Designing a nanobody against a cyanobacterial DUF4440 protein

The surface this nanobody covers is a largely hydrophobic pocket, walled by a helix on one side and β-strands on the other, with charged residues and a polar loop around its rim. It belongs to a DUF4440 domain-containing protein from Cyanobacteriota. All structures here are computed, and every verdict on binding comes from a predicted score for the interface, with nothing measured.

Target sequence: MNSVMIETIRNFSKRWNEMSATKNLSGMVALYATDTLWLPPNDARSIGTIAVRETYERLFQAQNISLVHTTDNIMVSKLGDMATEIGAYELSMDTPQGEFKDKGKYFFLLIKVDGEWKIAADMFNSDKPVLEQRS

Starting nanobody: QVQLVESGGGLVQAGGSLRLSCAASGFTRPPYDMYWYRQAPGKEREWVAAIDWDGSSIEYADSVKGRFTISRDNAKNTVYLQMNSLKPEDTAVYYCYVPRWIGYWGQGTQVTVSA

Computed backbone of the complex, before any changes:
Amino acid sequence: MNSVMIETIRNFSKRWNEMSATKNLSGMVALYATDTLWLPPNDARSIGTIAVRETYERLFQAQNISLVHTTDNIMVSKLGDMATEIGAYELSMDTPQGEFKDKGKYFFLLIKVDGEWKIAADMFNSDKPVLEQRS
Amino acid sequence: QVQLVESGGGLVQAGGSLRLSCAASGFTRPPYDMYWYRQAPGKEREWVAAIDWDGSSIEYADSVKGRFTISRDNAKNTVYLQMNSLKPEDTAVYYCYVPRWIGYWGQGTQVTVSA
């Protein structure tokens, strides 16, 4: 029975949303494992928190930034040392080109590091169609 | 900070040529793909051409095929758009775009083609 462990992951997700809502860059980056896999759409993968920090630094400096996760599914390993979280994200912000909006989905692989949950992999992409390059 | 700077726009008579440049700087993970878009007054922004990071995949919008050529010089972090046989319909602000999760746009360069 993993219902208590599932609540632990829900509390982690709430903390992620708190770091986003308060634009706490250091707090956000601290949720990621030091060797995390950053797996963004249409871009090379990265290892470590440099790309994580770069991404959230850009986002948190934007005017009217809102990035929110909604949790859809949590699975916890039998030993309680690994978990997955799948959910939806909604992003809006102002850019020089006008208001930018995006909706998509994310996948977290979570591991315990010294008793704390950390994001070991973060893969995500937009629900919007990819812009066509051909007529 | 990532910057994309377009240059090379201007006023040209129909049938003429212009070469646009997009100089990129501040990317922590080069190389990058590059797209050209354009936007005429009162119209939606439209895709014009694309080149992948090593130049091996190139695509064009049907309206510019055979007249425009995209190329890149990765030593200079610059992508070019050679525009030949220009028509008044090509009048627009031309933007370069680098696709990322949240992409990067240049500020644009005006191209005006007089009849």

Numbering runs sequentially along each chain, with no antibody scheme applied. At the start, the nanobody's CDR3 puts W101 and I102 into the pocket, while its R29 and R100 form salt bridges with target D43 on the rim. Each variant is built on the current lead, the best design up to that point, and compared with it.

P99F, in CDR3, is predicted to be harmful. The original proline only grazes target N42, and with phenylalanine there the nanobody cannot be placed reliably. So light a contact explains little, but proline may help shape the loop, or the larger ring may lack room.

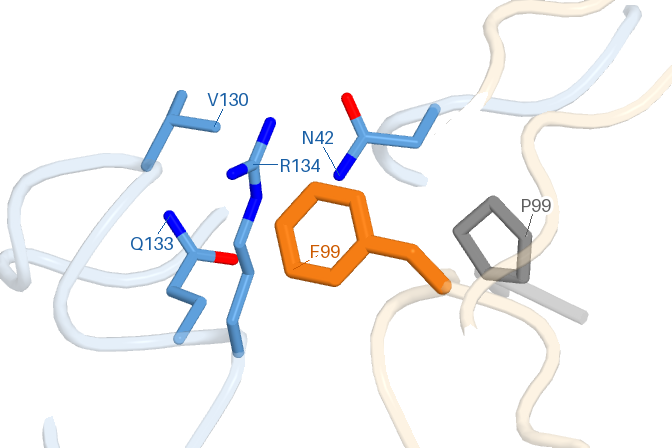
P99F near target N42, Q133 and R134, with the old side chain in gray, the new one in orange and the target's residues in blue. In every panel, a dashed line is a polar contact in that particular model; the text follows the consensus of the predictions, so the two can differ.

Y104N gives a poorer predicted binder. The tyrosine, at the end of CDR3, lies against target R58, and the variant has no dependable binding mode. An aromatic ring offers arginine a broad face to rest on, which a small amide probably cannot replace.

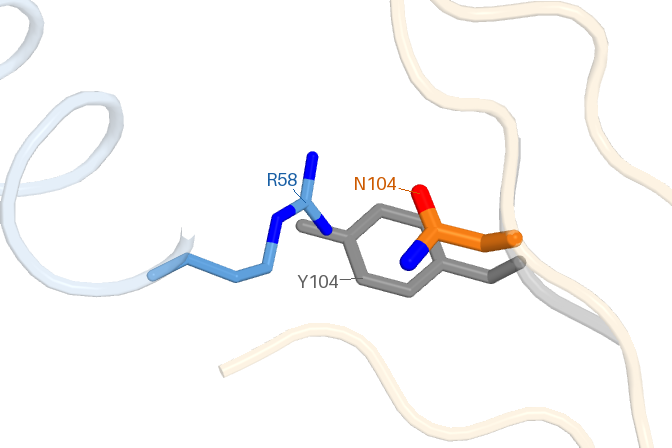
Y104N beside target R58.

The combination of T28N, G103E and Y104W is inferior by the score. In the lead, T28 of CDR1 hydrogen-bonds to target E54, the G103 backbone hydrogen-bonds to target R58, and Y104 leans on that same arginine. The variant's placement is uncertain, and the blame cannot be divided among the changes.

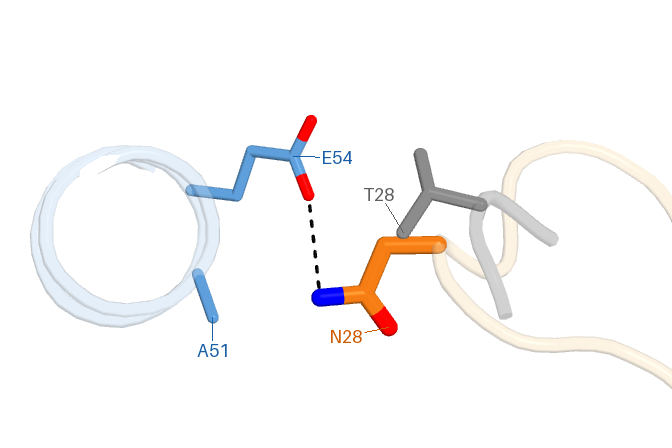
T28N with target A51 and E54.

W101H is predicted to destabilize the complex. The tryptophan fills the space among target P41, T55, L59, Y89, L91 and F124, and hydrogen-bonds to target Y89 and D102. With histidine, no trustworthy complex emerges. Its ring can hydrogen-bond, but is probably too small and polar for this pocket.

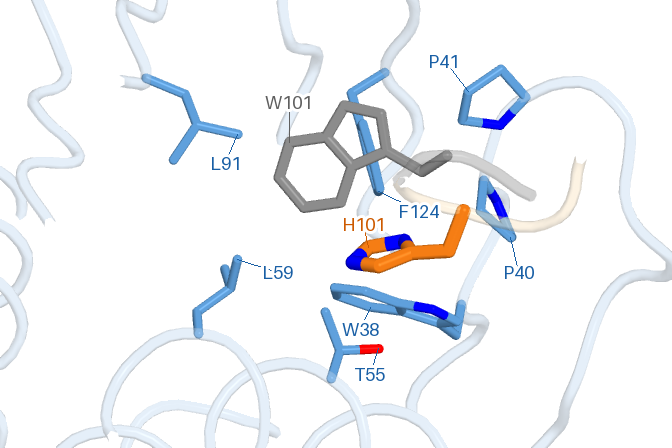
W101H, laid onto the earlier design's pose, among target W38, P41, T55, L59, L91 and F124.

W101I is also a poorer predicted binder, again without a reliable fit. Isoleucine is hydrophobic, but it has no flat ring and its side chain cannot hydrogen-bond to target Y89 or D102. Together with histidine, it suggests that the pocket needs both a sizeable nonpolar surface and a polar group.

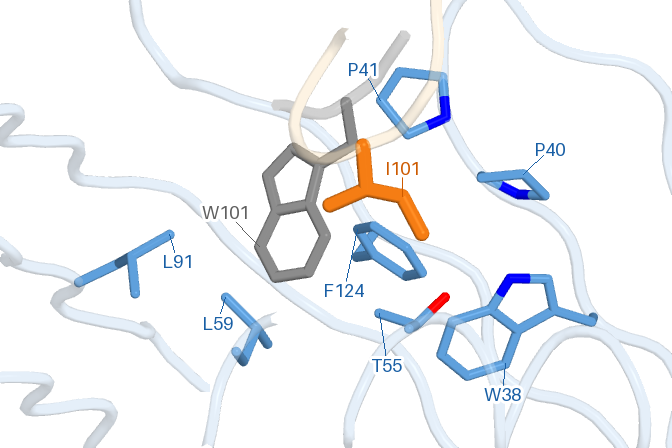
W101I among target W38, P41, T55, L59, L91 and F124.

Next door, I102Y is predicted to be harmful. The isoleucine nestles against target R58, L59, L91, M93 and F100, and its backbone hydrogen-bonds to that arginine. Tyrosine leaves the docking unresolved, perhaps because a long, rigid side chain does not fit this part of the pocket.

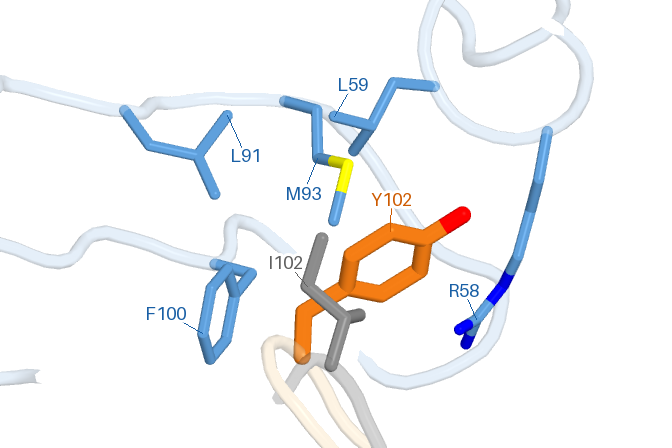
I102Y with target R58, L59, L91, M93 and F100.

I102P is predicted to stabilize the complex and becomes the current lead. Proline keeps contact with target R58, L59 and M93, but gives up the other contacts and the backbone hydrogen bond. In CDR1, T28 gains contact with target I50 and a backbone hydrogen bond to target E54, while Y32 reaches target A44. Since position 102 itself touches less, the benefit may come from proline holding the loop in a suitable shape.

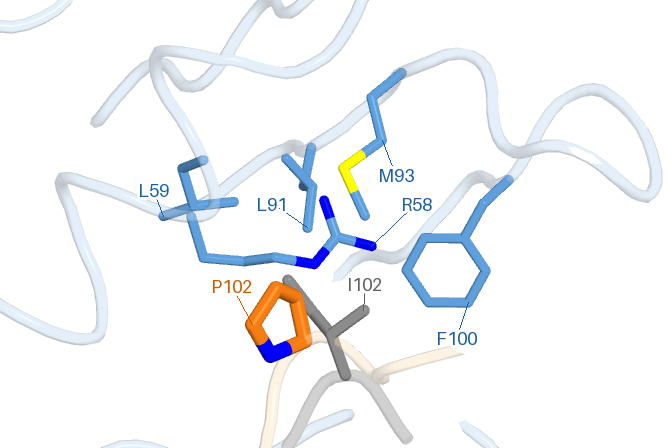
I102P with target R58, L59, L91, M93 and F100.

Together, R29V, Y32L and W101Y make a poorer predicted binder. Valine loses the arginine's salt bridge to target D43 and its hydrogen bonds to target S46 and the A44 backbone. Leucine still touches target D43 and A44. Tyrosine keeps both of the tryptophan's hydrogen bonds, though it no longer reaches target T55 or L59. Losing R29 is a plausible cause, but this variant does not isolate it.

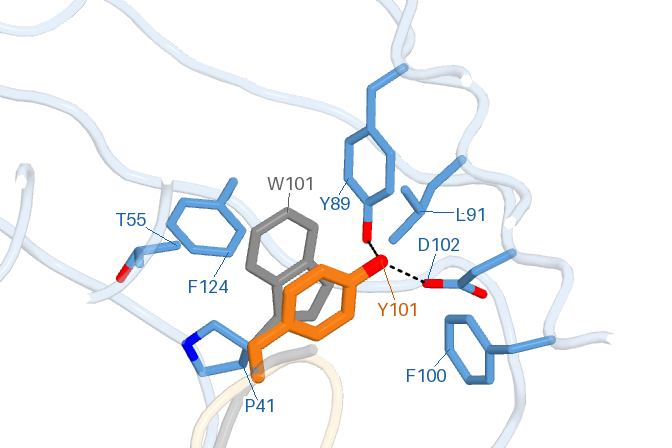
W101Y among target P41, T55, Y89, L91, D102 and F124.

G103S is predicted to be very harmful. Glycine's backbone hydrogen-bonds to target R58, whereas the serine variant has no credible docked position. Even a small side chain can alter a loop's preferred shape, but the contacts do not explain so large a drop.

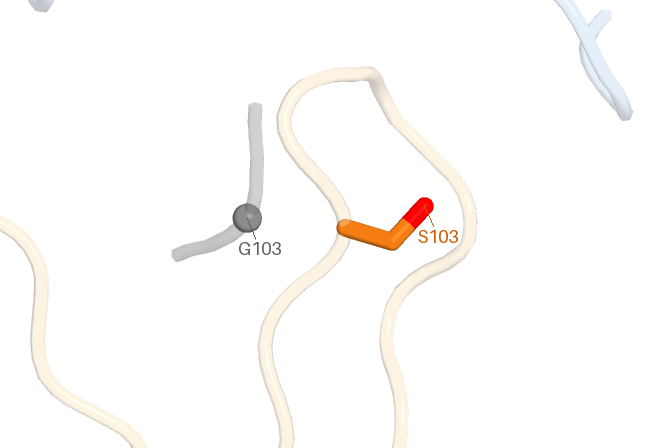
G103S, with no target residue close enough to be drawn.

Y32N is predicted to be harmless, scoring about level with the lead, and is not adopted. The tyrosine rests on target D43 and A44, while asparagine just brushes D43. The nanobody's T28 loses contacts with target I50 and E54, but its R29 gains a contact with target A51 and a salt bridge to E54, and its P102 reaches target F100. These trades seem to cancel.

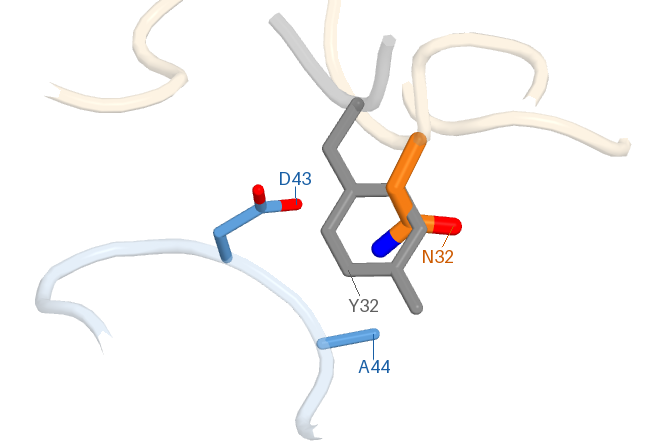
Y32N beside target D43 and A44.

R29D yields a far poorer predicted binder. The arginine's salt bridge and hydrogen bonds tie CDR1 to the target loop carrying D43, A44 and S46, and with aspartate the complex cannot be modelled with confidence. A negative charge so near target D43 and E54 is likely to be repelled.

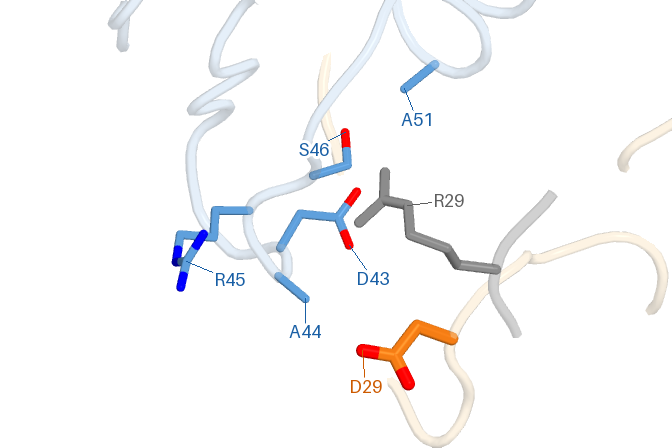
R29D near target D43, A44, R45, S46 and A51.

Combining Y32N, D33A and W101Y is superior by the score, and all three pass into the current lead. Y101 sits against target P41, Y89, L91 and F124 and hydrogen-bonds to target Y89 and D102, so it supplies both a ring and a polar group. N32 touches the rim only lightly, and position 33 makes no consistent contact before or after. The shifts at nanobody T28, R29 and P102 repeat those seen with Y32N alone. Because that change was neutral by itself, the gain probably involves D33A, W101Y or their interplay with it. Removing an acid near an acidic rim could help, but neither change is tested alone.

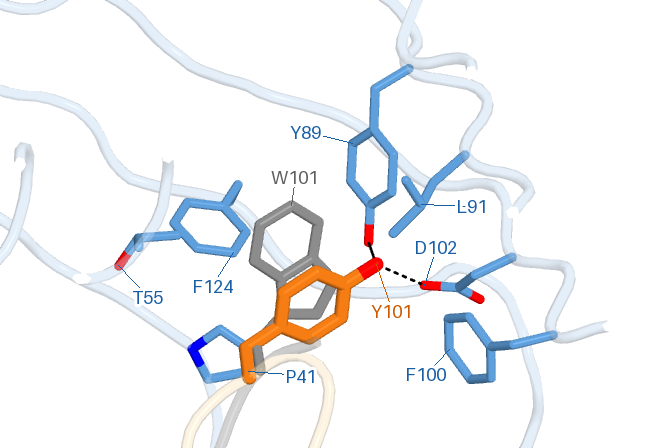
W101Y in the pocket formed by target P41, T55, Y89, L91, D102 and F124.

R100E is predicted to destabilize the complex severely. The arginine forms a salt bridge with target D43, and glutamate puts a like charge beside it instead. The nanobody shifts, and E100 pairs with target R58, which loses its contacts with the nanobody's P102 and G103 while picking up V2, F27 and a hydrogen bond from Y104. The new contacts apparently cannot make up for the repulsion and the displaced loop.

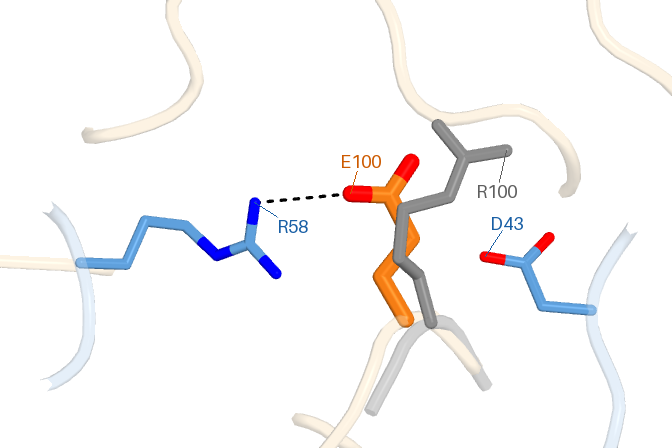
R100E with target D43 and R58.

P102L is far inferior by the score. Proline fits against target R58, L59, M93 and F100, while leucine leaves no convincing arrangement of the two proteins. Isoleucine was tolerated here in the starting design, so hydrophobicity alone is not enough. Side-chain shape and the restraint it places on the backbone probably matter.

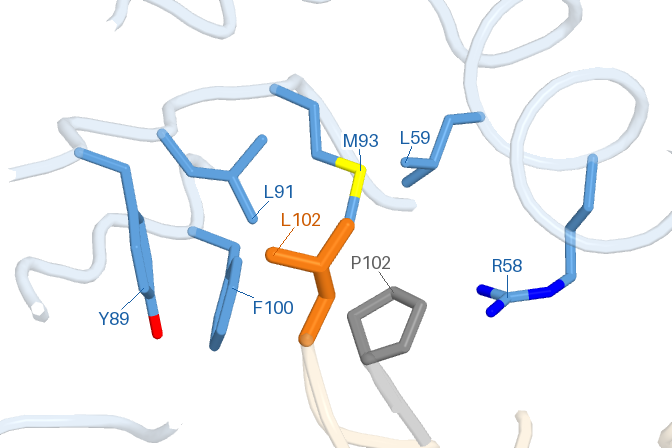
P102L among target R58, L59, Y89, L91, M93 and F100.

Y104W, this time by itself, is predicted to be harmful. Tryptophan lies against target R58 just as tyrosine does, and the nanobody's R29 even regains its salt bridge to target D43. The contacts do not account for the decline.

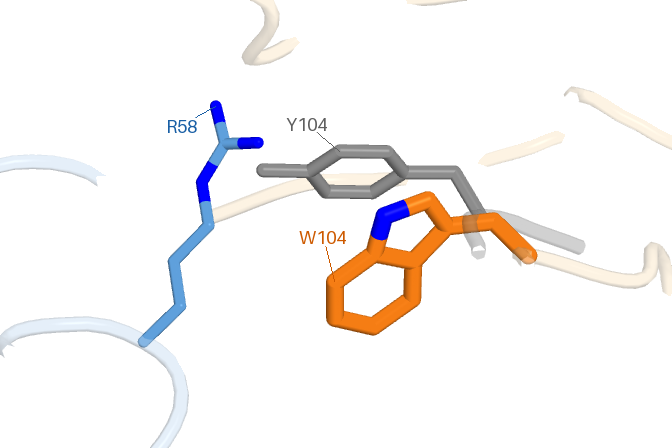
Y104W beside target R58.

M34V, in CDR1, is predicted to be harmless, with essentially no change in score, and methionine stays. Neither residue makes lasting contact with the target. This position usually points into a nanobody's core, where valine seems to be tolerated.

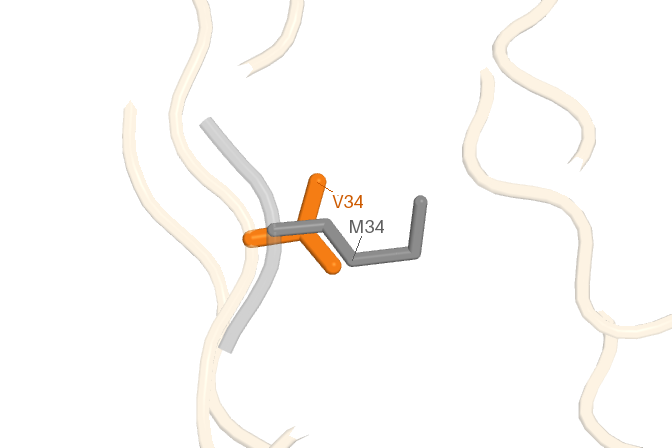
M34V, with no target residue near enough to be shown.

G103D produces a better predicted binder and becomes the current lead. Glycine's backbone hydrogen bond to target R58 disappears, and the aspartate makes only glancing contact with that arginine. However, the backbones of the nanobody's R100 and P102 now both hydrogen-bond to it, and P99 settles against target N42. The gain seems to come from a reseated loop, perhaps aided by attraction between opposite charges, though no salt bridge forms. Serine's result, obtained on an earlier lead, therefore does not mean that only glycine fits.

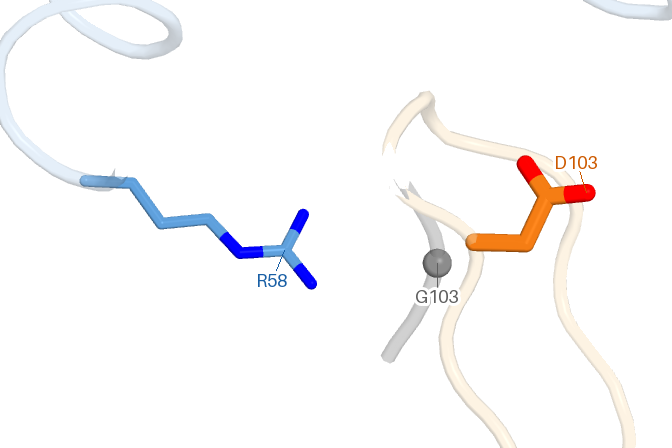
G103D beside target R58.

R29H is inferior by the score. In this lead the arginine hydrogen-bonds to target S46, touches target A51 and forms a salt bridge with target E54. Histidine keeps only the A51 contact, and a new contact between the nanobody's T28 and target E54 does not compensate. Histidine is shorter and mostly uncharged, which probably makes it a weak partner for this acidic rim.

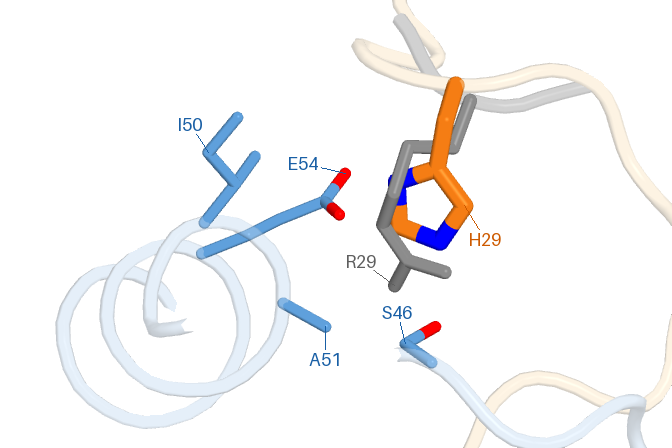
R29H with target S46, I50, A51 and E54.

The best design overall carries Y32N, D33A, W101Y, I102P and G103D. It is a far better predicted binder than the starting nanobody, and its interface is modelled with confidence.

Final nanobody: QVQLVESGGGLVQAGGSLRLSCAASGFTRPPNAMYWYRQAPGKEREWVAAIDWDGSSIEYADSVKGRFTISRDNAKNTVYLQMNSLKPEDTAVYYCYVPRYPDYWGQGTQVTVSA

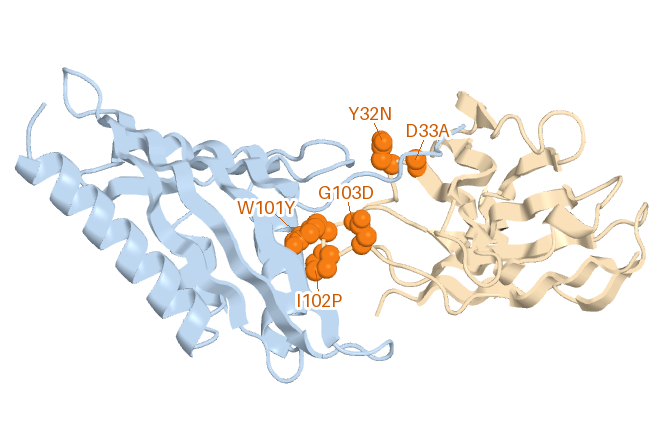
The whole final complex, with the target in pale blue, the nanobody in pale orange and the side chains that differ from the start as orange spheres.

For this target, the predictions favor a large aromatic residue that can hydrogen-bond at nanobody position 101, tyrosine or tryptophan, filling the pocket and reaching target Y89 and D102. Beside it they favor a compact proline at 102, against target L59 and M93. Target R58 is best met by backbone hydrogen bonds from CDR3, with aspartate nearby at nanobody position 103 and tyrosine at 104. The acidic rim calls for the nanobody's arginines, R29 toward target E54 and R100 toward target D43. Nanobody positions 32 and 34 are more forgiving.

On the nanobody, the predictions argue against acids at 29 or 100, histidine at 29, histidine or isoleucine at 101, and leucine or tyrosine at 102. They also disfavor phenylalanine at 99, serine at 103, and asparagine or tryptophan at 104.